Minibinder variants against alpha-ribazole phosphatase

Target, alpha-ribazole phosphatase from Comamonadaceae: MKLWLVRHAQTDAAPGLCYGSADVGVPTEATLAVAHAMASRLPAGLALAHSPLRRCAELAQAIGKLRPDLATRADPRLAEMDFGAWEGQPWSSIARTEFDAWTCNFAEGIPGGHGESTACFMQRIGTAFDEWRASQQDAVWVTHAGVMRAVALLHRGVRRVDDAAQWPSAPIDYGACQLIECG

Starting binder, 64 residues: GAARAIRRAKRAIKRYARTGDDEDAIALIEEIRKLIESDATDEEKDEVYRELAAVIGGVLGDGR

Modelled complex:
Amino acid sequence: MKLWLVRHAQTDAAPGLCYGSADVGVPTEATLAVAHAMASRLPAGLALAHSPLRRCAELAQAIGKLRPDLATRADPRLAEMDFGAWEGQPWSSIARTEFDAWTCNFAEGIPGGHGESTACFMQRIGTAFDEWRASQQDAVWVTHAGVMRAVALLHRGVRRVDDAAQWPSAPIDYGACQLIECG
Amino acid sequence: GAARAIRRAKRAIKRYARTGDDEDAIALIEEIRKLIESDATDEEKDEVYRELAAVIGGVLGDGR
């Protein structure tokens, strides 16, 4: 069975800005371009789940207008990691001691004081992934780069990341579409 | 010298940012170690750290 992973289009956020749970916007034309590409590529009859953040929700809505055969729903488990008080700051402006504390305790460290640990992030995505596998239905998730990286780990059987160096680092382009196949 | 170590570290950061490959991560670690051991000033090292944090944060976050 197949899981299609779609990353939202390029946001309005300044380059290098930390955001995850912050509800940053995407230019409408960029969202429409990705929606048209996905409408032509996606197989018929998929269940579409999307992050509730507007950069994903707007894309899912645009796809749904082009593909009314795709049943769509919001799934809060597909939201990007919450970086707490770091949200809205350039990554380069975060104090070295705070950044190091997070990366040196990567599974349990709390970014930005009140953010989401990597372990919690992996667990909620893992629950959604396990439900998808159990459904035996092909699906599409409209989501974020961090979630797509988490799914890549889950697909390889990795459910906890203690070492930040294990985090997948290959670029995922805006509007990218990846396919995960499970037997 | 310091100037060479800084240039090499910045190049390694940019290459890792582009590829995400294990070989480039290893090369980056080596060039950062050389920079730390160099006679670069604390301010010069901090400048390189700020570039590194932007790339690493982008990899760990939704900005890359």

The binder's tail puts Asp62 in a polar pocket formed by target Arg7, His8, Tyr19, Arg55, Glu80 and His144. Its third helix lays Ile56 and Leu60 on an aromatic patch of target Phe99, Trp102, Phe106 and Trp167, while binder Tyr16 and Gly20 hydrogen-bond to Ser169 in a target loop. All structures and binding changes here are computational predictions, not observations. Each mutant is compared with the template, the best design so far.

1. Glycine in place of Ala17 is predicted to leave binding about the same. The alanine only grazes target Pro171, so there seems little to lose, although binder Val59 also drops its backbone hydrogen bond to target Trp167. The template stays.

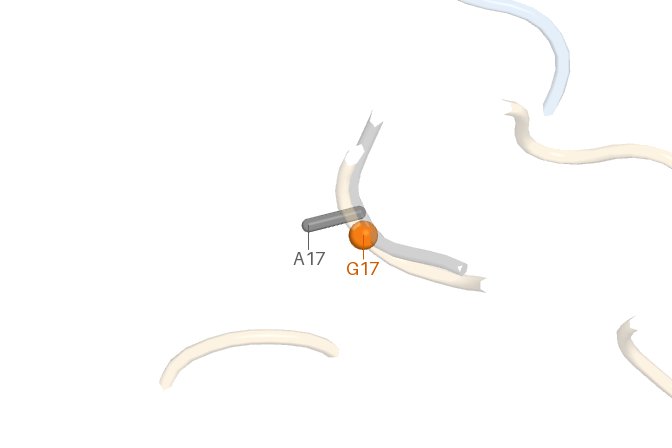
Glycine in place of Ala17, with no target residue near enough to draw; close-ups show old side chains gray, new ones orange and target residues blue. Throughout, dashed lines are the polar contacts of just the one model drawn; the text counts only contacts that most of the models share.

2. Tryptophan in place of Ala53 is predicted to impair binding. The alanine lightly touches target Trp91, Ser92 and Phe99. An indole may be too bulky here, but the mutant cannot be placed reliably, so its contacts are unknown.

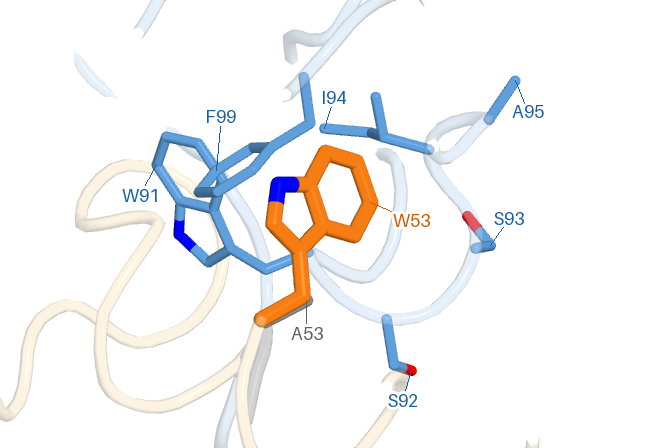
Tryptophan in place of Ala53, overlaid on the template's pose beside target Trp91, Ser92 and Phe99.

3. With glutamine in place of both Ala25 and Ala53, the mutant is expected to be a much stronger binder and becomes the template. Gln53 hydrogen-bonds to the backbone of target Trp91 and Ile94 and rests against Phe99, whereas Gln25 just brushes target Ala165. An amide suits exposed backbone, so Gln53 plausibly contributes more, though neither swap is tested alone.

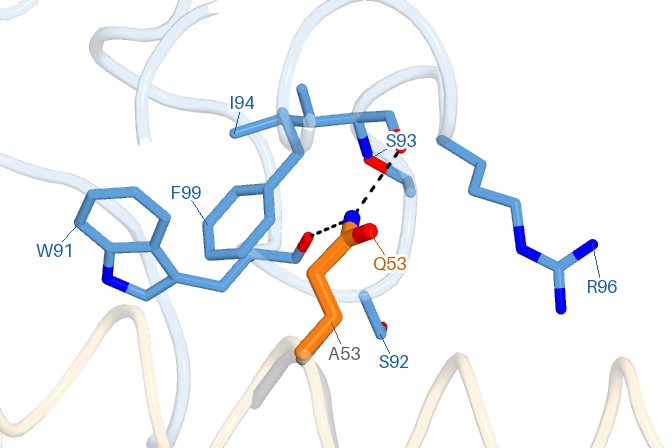
Glutamine in place of Ala53, with target Trp91, Ile94 and Phe99.

4. Methionine in place of Gln53 and leucine in place of Ala54 make the design far less likely to bind, by the model. Met53 lies against target Trp91 and Phe99 but lacks the amide's hydrogen bonds. Leu54 adds contact with target Gly16 and Ser92, which either fails to compensate or does harm itself.

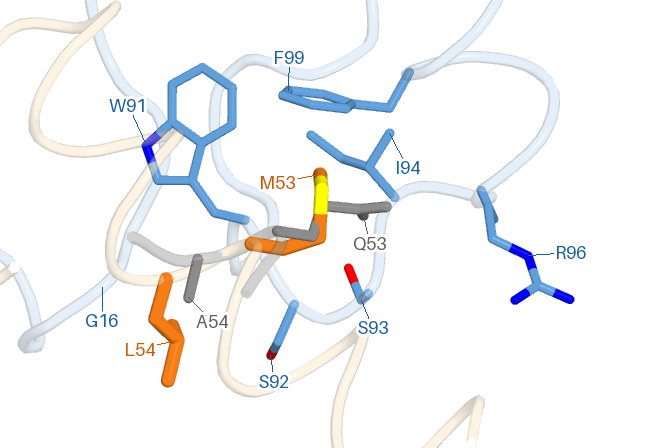
Methionine in place of Gln53 and leucine in place of Ala54, with target Gly16, Trp91, Ser92 and Phe99.

5. Lysine in place of Gly20 is expected to give a weaker binder. It leans on target Ser169, but the hydrogen bonds to that serine from binder Tyr16 and the position 20 backbone disappear, as does Val59's to target Trp167. These losses apparently outweigh gains that include a salt bridge from Asp62 to target Arg149.

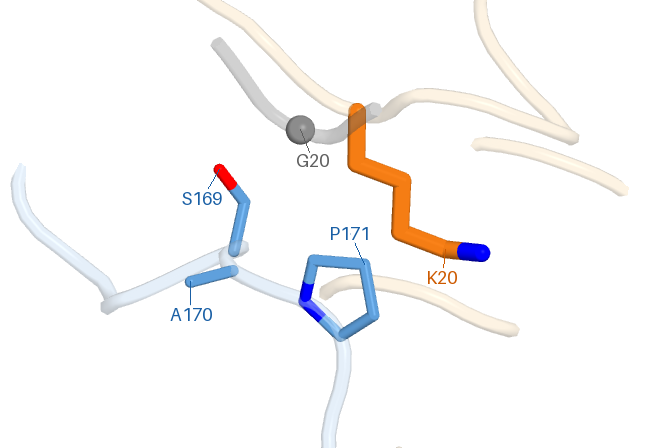
Lysine in place of Gly20, with target Ser169, Ala170 and Pro171.

6. Arginine in place of Gln53, glycine in place of Ile56 and proline in place of Asp62 are predicted to impair binding severely. No dependable complex emerges. The swaps remove the amide that bonds to target backbone, a hydrophobic side chain on target Phe99 and the pocket's acidic partner; any of these could matter.

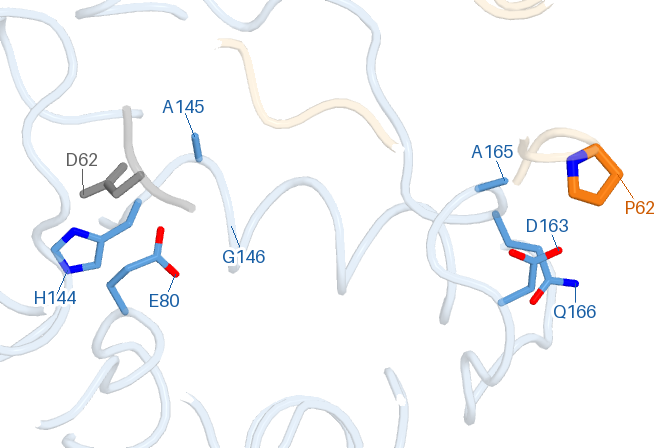
Proline in place of Asp62, overlaid on the template's pose near target Glu80, His144 and Ala145.

7. With valine in place of Arg18, leucine in place of Asp46 and leucine in place of Val59, the mutant is less likely to bind, by the model. Position 18 remains marginal, but Leu46 cannot form the salt bridge to target Arg96, and position 59 loses its backbone hydrogen bond to target Arg149. Binder Tyr16 also leaves target Ser169. The lost polar contacts are a likely cause.

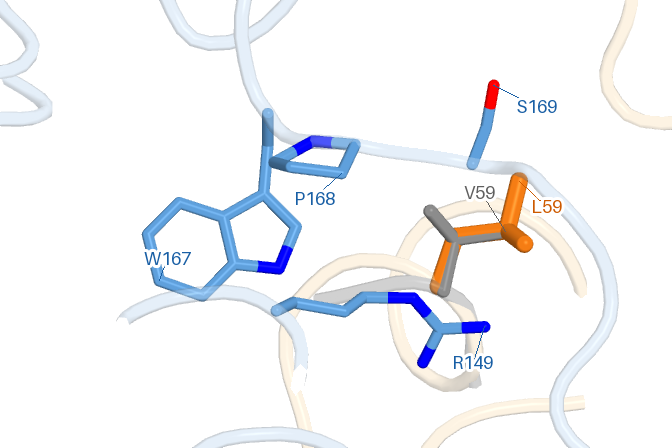
Leucine in place of Val59, with target Arg149, Trp167 and Ser169.

8. Methionine in place of Gly20 and glutamate in place of Asp62 are predicted to impair binding. Binder positions 16 and 20 again lose their hydrogen bonds to target Ser169. Glu62 keeps the salt bridge to target Arg55, but not the one to Arg7 or the hydrogen bonds to His144 and Ala145. Either swap could be responsible.

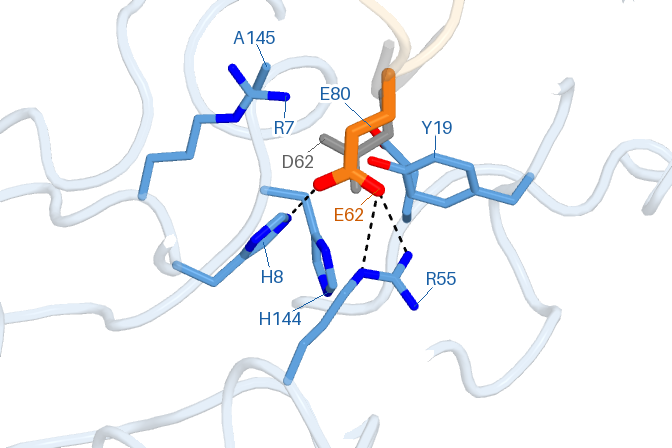
Glutamate in place of Asp62, with target Arg7, His8, Arg55 and His144.

9. Phenylalanine in place of Ile29 is predicted to improve binding greatly and enters the template. Isoleucine makes no lasting contact, whereas the ring reaches target Ala164 and Ala165, probably covering their small nonpolar side chains. Binder Asp22 also gains hydrogen bonds to target Ser169 as Tyr16 loses its own, and binder Arg64 no longer sits near the like-charged target Arg149.

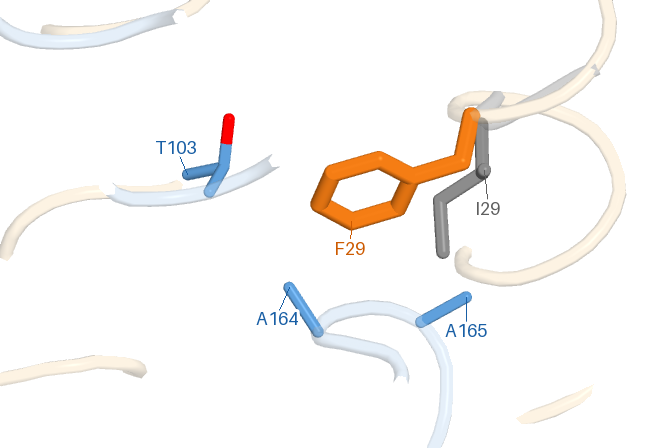
Phenylalanine in place of Ile29, the old binder overlaid on the new pose, with target Thr103, Ala164 and Ala165.

10. Asparagine in place of both Asp21 and Gln53, with alanine in place of Gly57, is expected to give a much weaker binder. The contacts do not explain this. Asn21 still skims target Ser169, Asn53 keeps the hydrogen bonds to target Trp91 and Ile94, and Ala57 gains packing against that tryptophan.

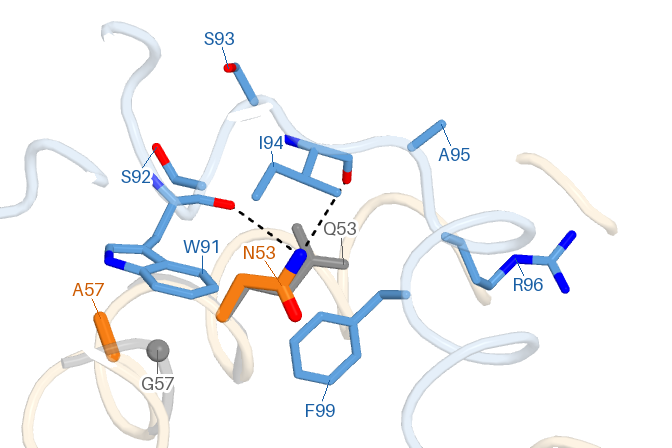
Asparagine in place of Gln53 and alanine in place of Gly57, with target Trp91, Ile94 and Phe99.

11. Isoleucine in place of Phe29 and tryptophan in place of Asp42 leave the mutant far less likely to bind, by the model. Neither new residue holds a contact. The packing on target Ala164 and Ala165 goes, along with Asp22's bonds to target Ser169 and Asp42's salt bridge to target Arg96. Mutant 9 suggests that losing the ring accounts for much of the drop.

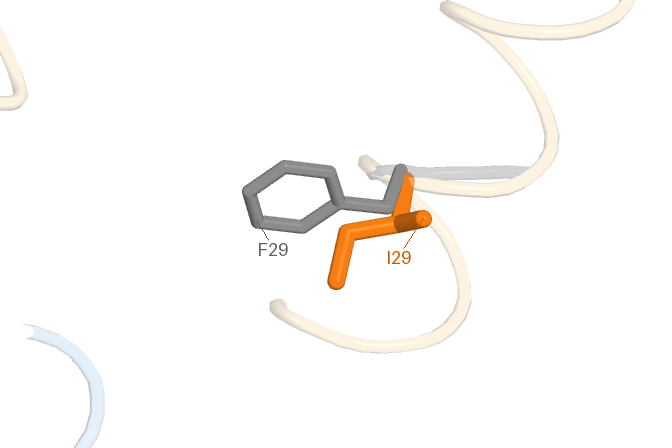
Isoleucine in place of Phe29, the old binder overlaid on the new pose, with no target residue near enough to draw.

12. With methionine in place of Tyr16, arginine in place of Ile36 and glutamate in place of Asp62, the mutant is expected to be a stronger binder and becomes the template. Met16 has only slight contact with target Ser169, but Arg36 forms a new salt bridge to target Asp100. Unlike in mutant 8, Glu62 pairs with both target Arg7 and Arg55 and keeps the bonds to His144 and Ala145. The added charge pair may help, but no swap is isolated.

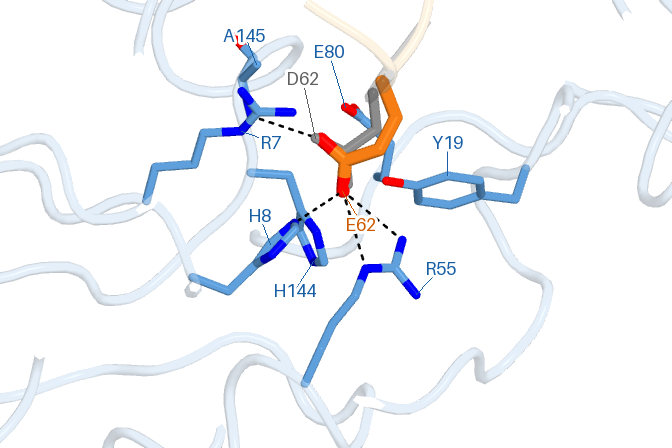
Glutamate in place of Asp62, with target Arg7, Arg55, His144 and Ala145.

13. Tryptophan in place of Gln25, glutamine in place of Asp42 and tyrosine in place of Lys45 are predicted to impair binding sharply. Gln25 by now hydrogen-bonds to the backbone of target Ala165 and Trp167, and Trp25 does so too. Tyr45 keeps contact with target Arg96, but neutral Gln42 gives up the salt bridge to it. That is the clearest loss, though the added bulk may also cost something.

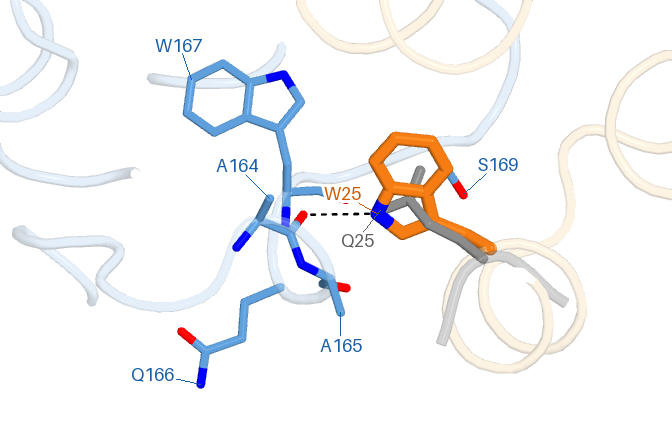
Tryptophan in place of Gln25, with target Ala164, Ala165, Trp167 and Ser169.

14. Isoleucine in place of Val59 is about as likely to bind as the template, by the model, and is not kept. Both branched side chains sit against target Ser169 while their backbone bonds to target Trp167. An extra backbone hydrogen bond to target Arg149 brings no evident benefit.

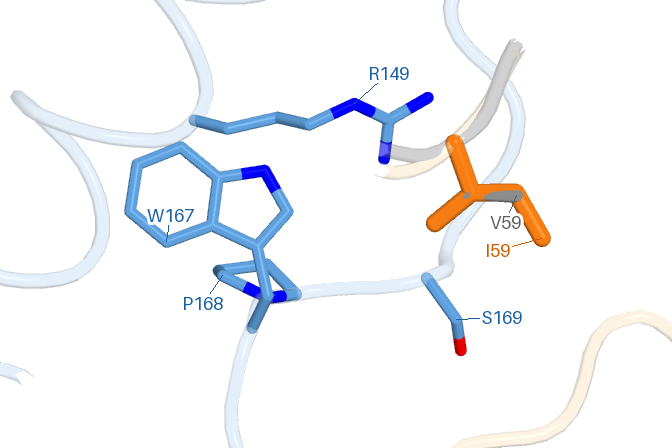
Isoleucine in place of Val59, with target Arg149, Trp167 and Ser169.

15. Leucine in place of Gln25 and glutamate in place of Gly63 leave predicted binding essentially unchanged, so the template stays. Leu25 touches target Ala165 and Ser169 but loses the amide's hydrogen bonds, while Glu63 gains bonds to target Arg7, Gly16 and Tyr174. The effects may cancel, or both may be small.

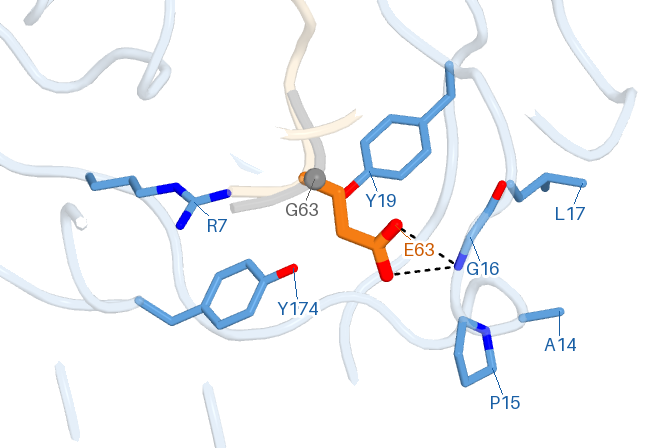
Glutamate in place of Gly63, with target Arg7, Pro15, Gly16 and Tyr174.

16. Lysine in place of Gly20, on the current template, is predicted neither to improve nor to impair binding and is not kept. Unlike in mutant 5, its backbone hydrogen bond to target Ser169 survives, and the side chain lies on target Pro171. Binder Asp22 may now help hold this region against the serine.

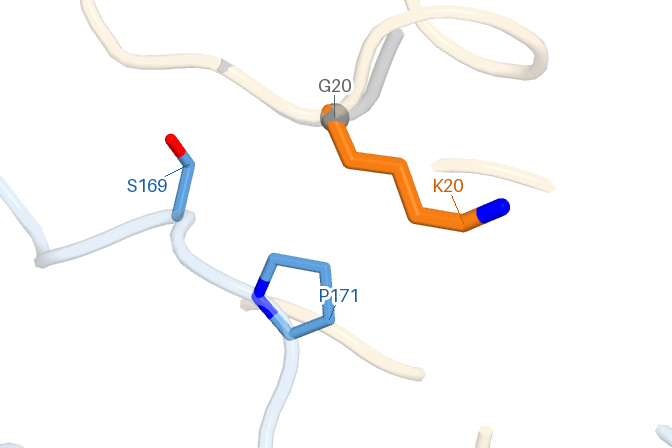
Lysine in place of Gly20, with target Ser169 and Pro171.

The best design is mutant 12, which differs from the start by Met16, Gln25, Phe29, Arg36, Gln53 and Glu62. It has a confidently modelled interface and is expected to be a much stronger binder than the start.

Final sequence: GAARAIRRAKRAIKRMARTGDDEDQIALFEEIRKLRESDATDEEKDEVYRELQAVIGGVLGEGR

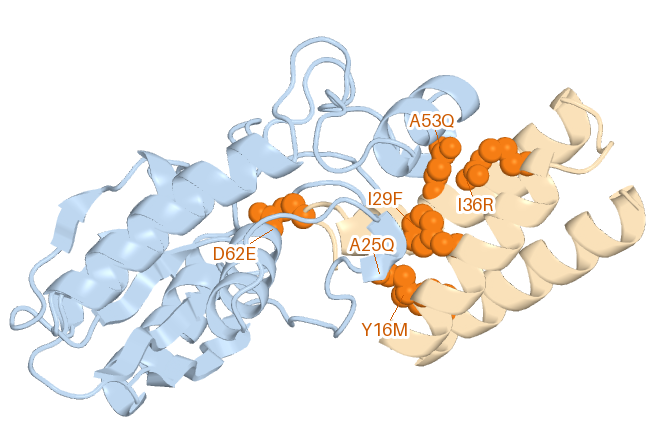
The final complex, target pale blue and binder pale orange, with side chains that differ from the start as orange spheres.

The predictions favor an acidic residue, aspartate or glutamate, at binder position 62 facing target Arg7 and Arg55, and hydrophobic Ile56 and Leu60 on the aromatic patch, although Leu60 is never varied. The best-supported single choice is Phe29 against target Ala164 and Ala165. Evidence from combined swaps favors Gln53 for the backbone of target Trp91 and Ile94, aspartates at 42 and 46 for target Arg96, and Arg36 for target Asp100. Binder residues 20 to 22 hydrogen-bond to target Ser169 in the best design, and position 59 accepts valine or isoleucine. The predictions disfavor tryptophan at 53, removing the acids around target Arg96, and swaps at 20 that break the backbone bond to target Ser169.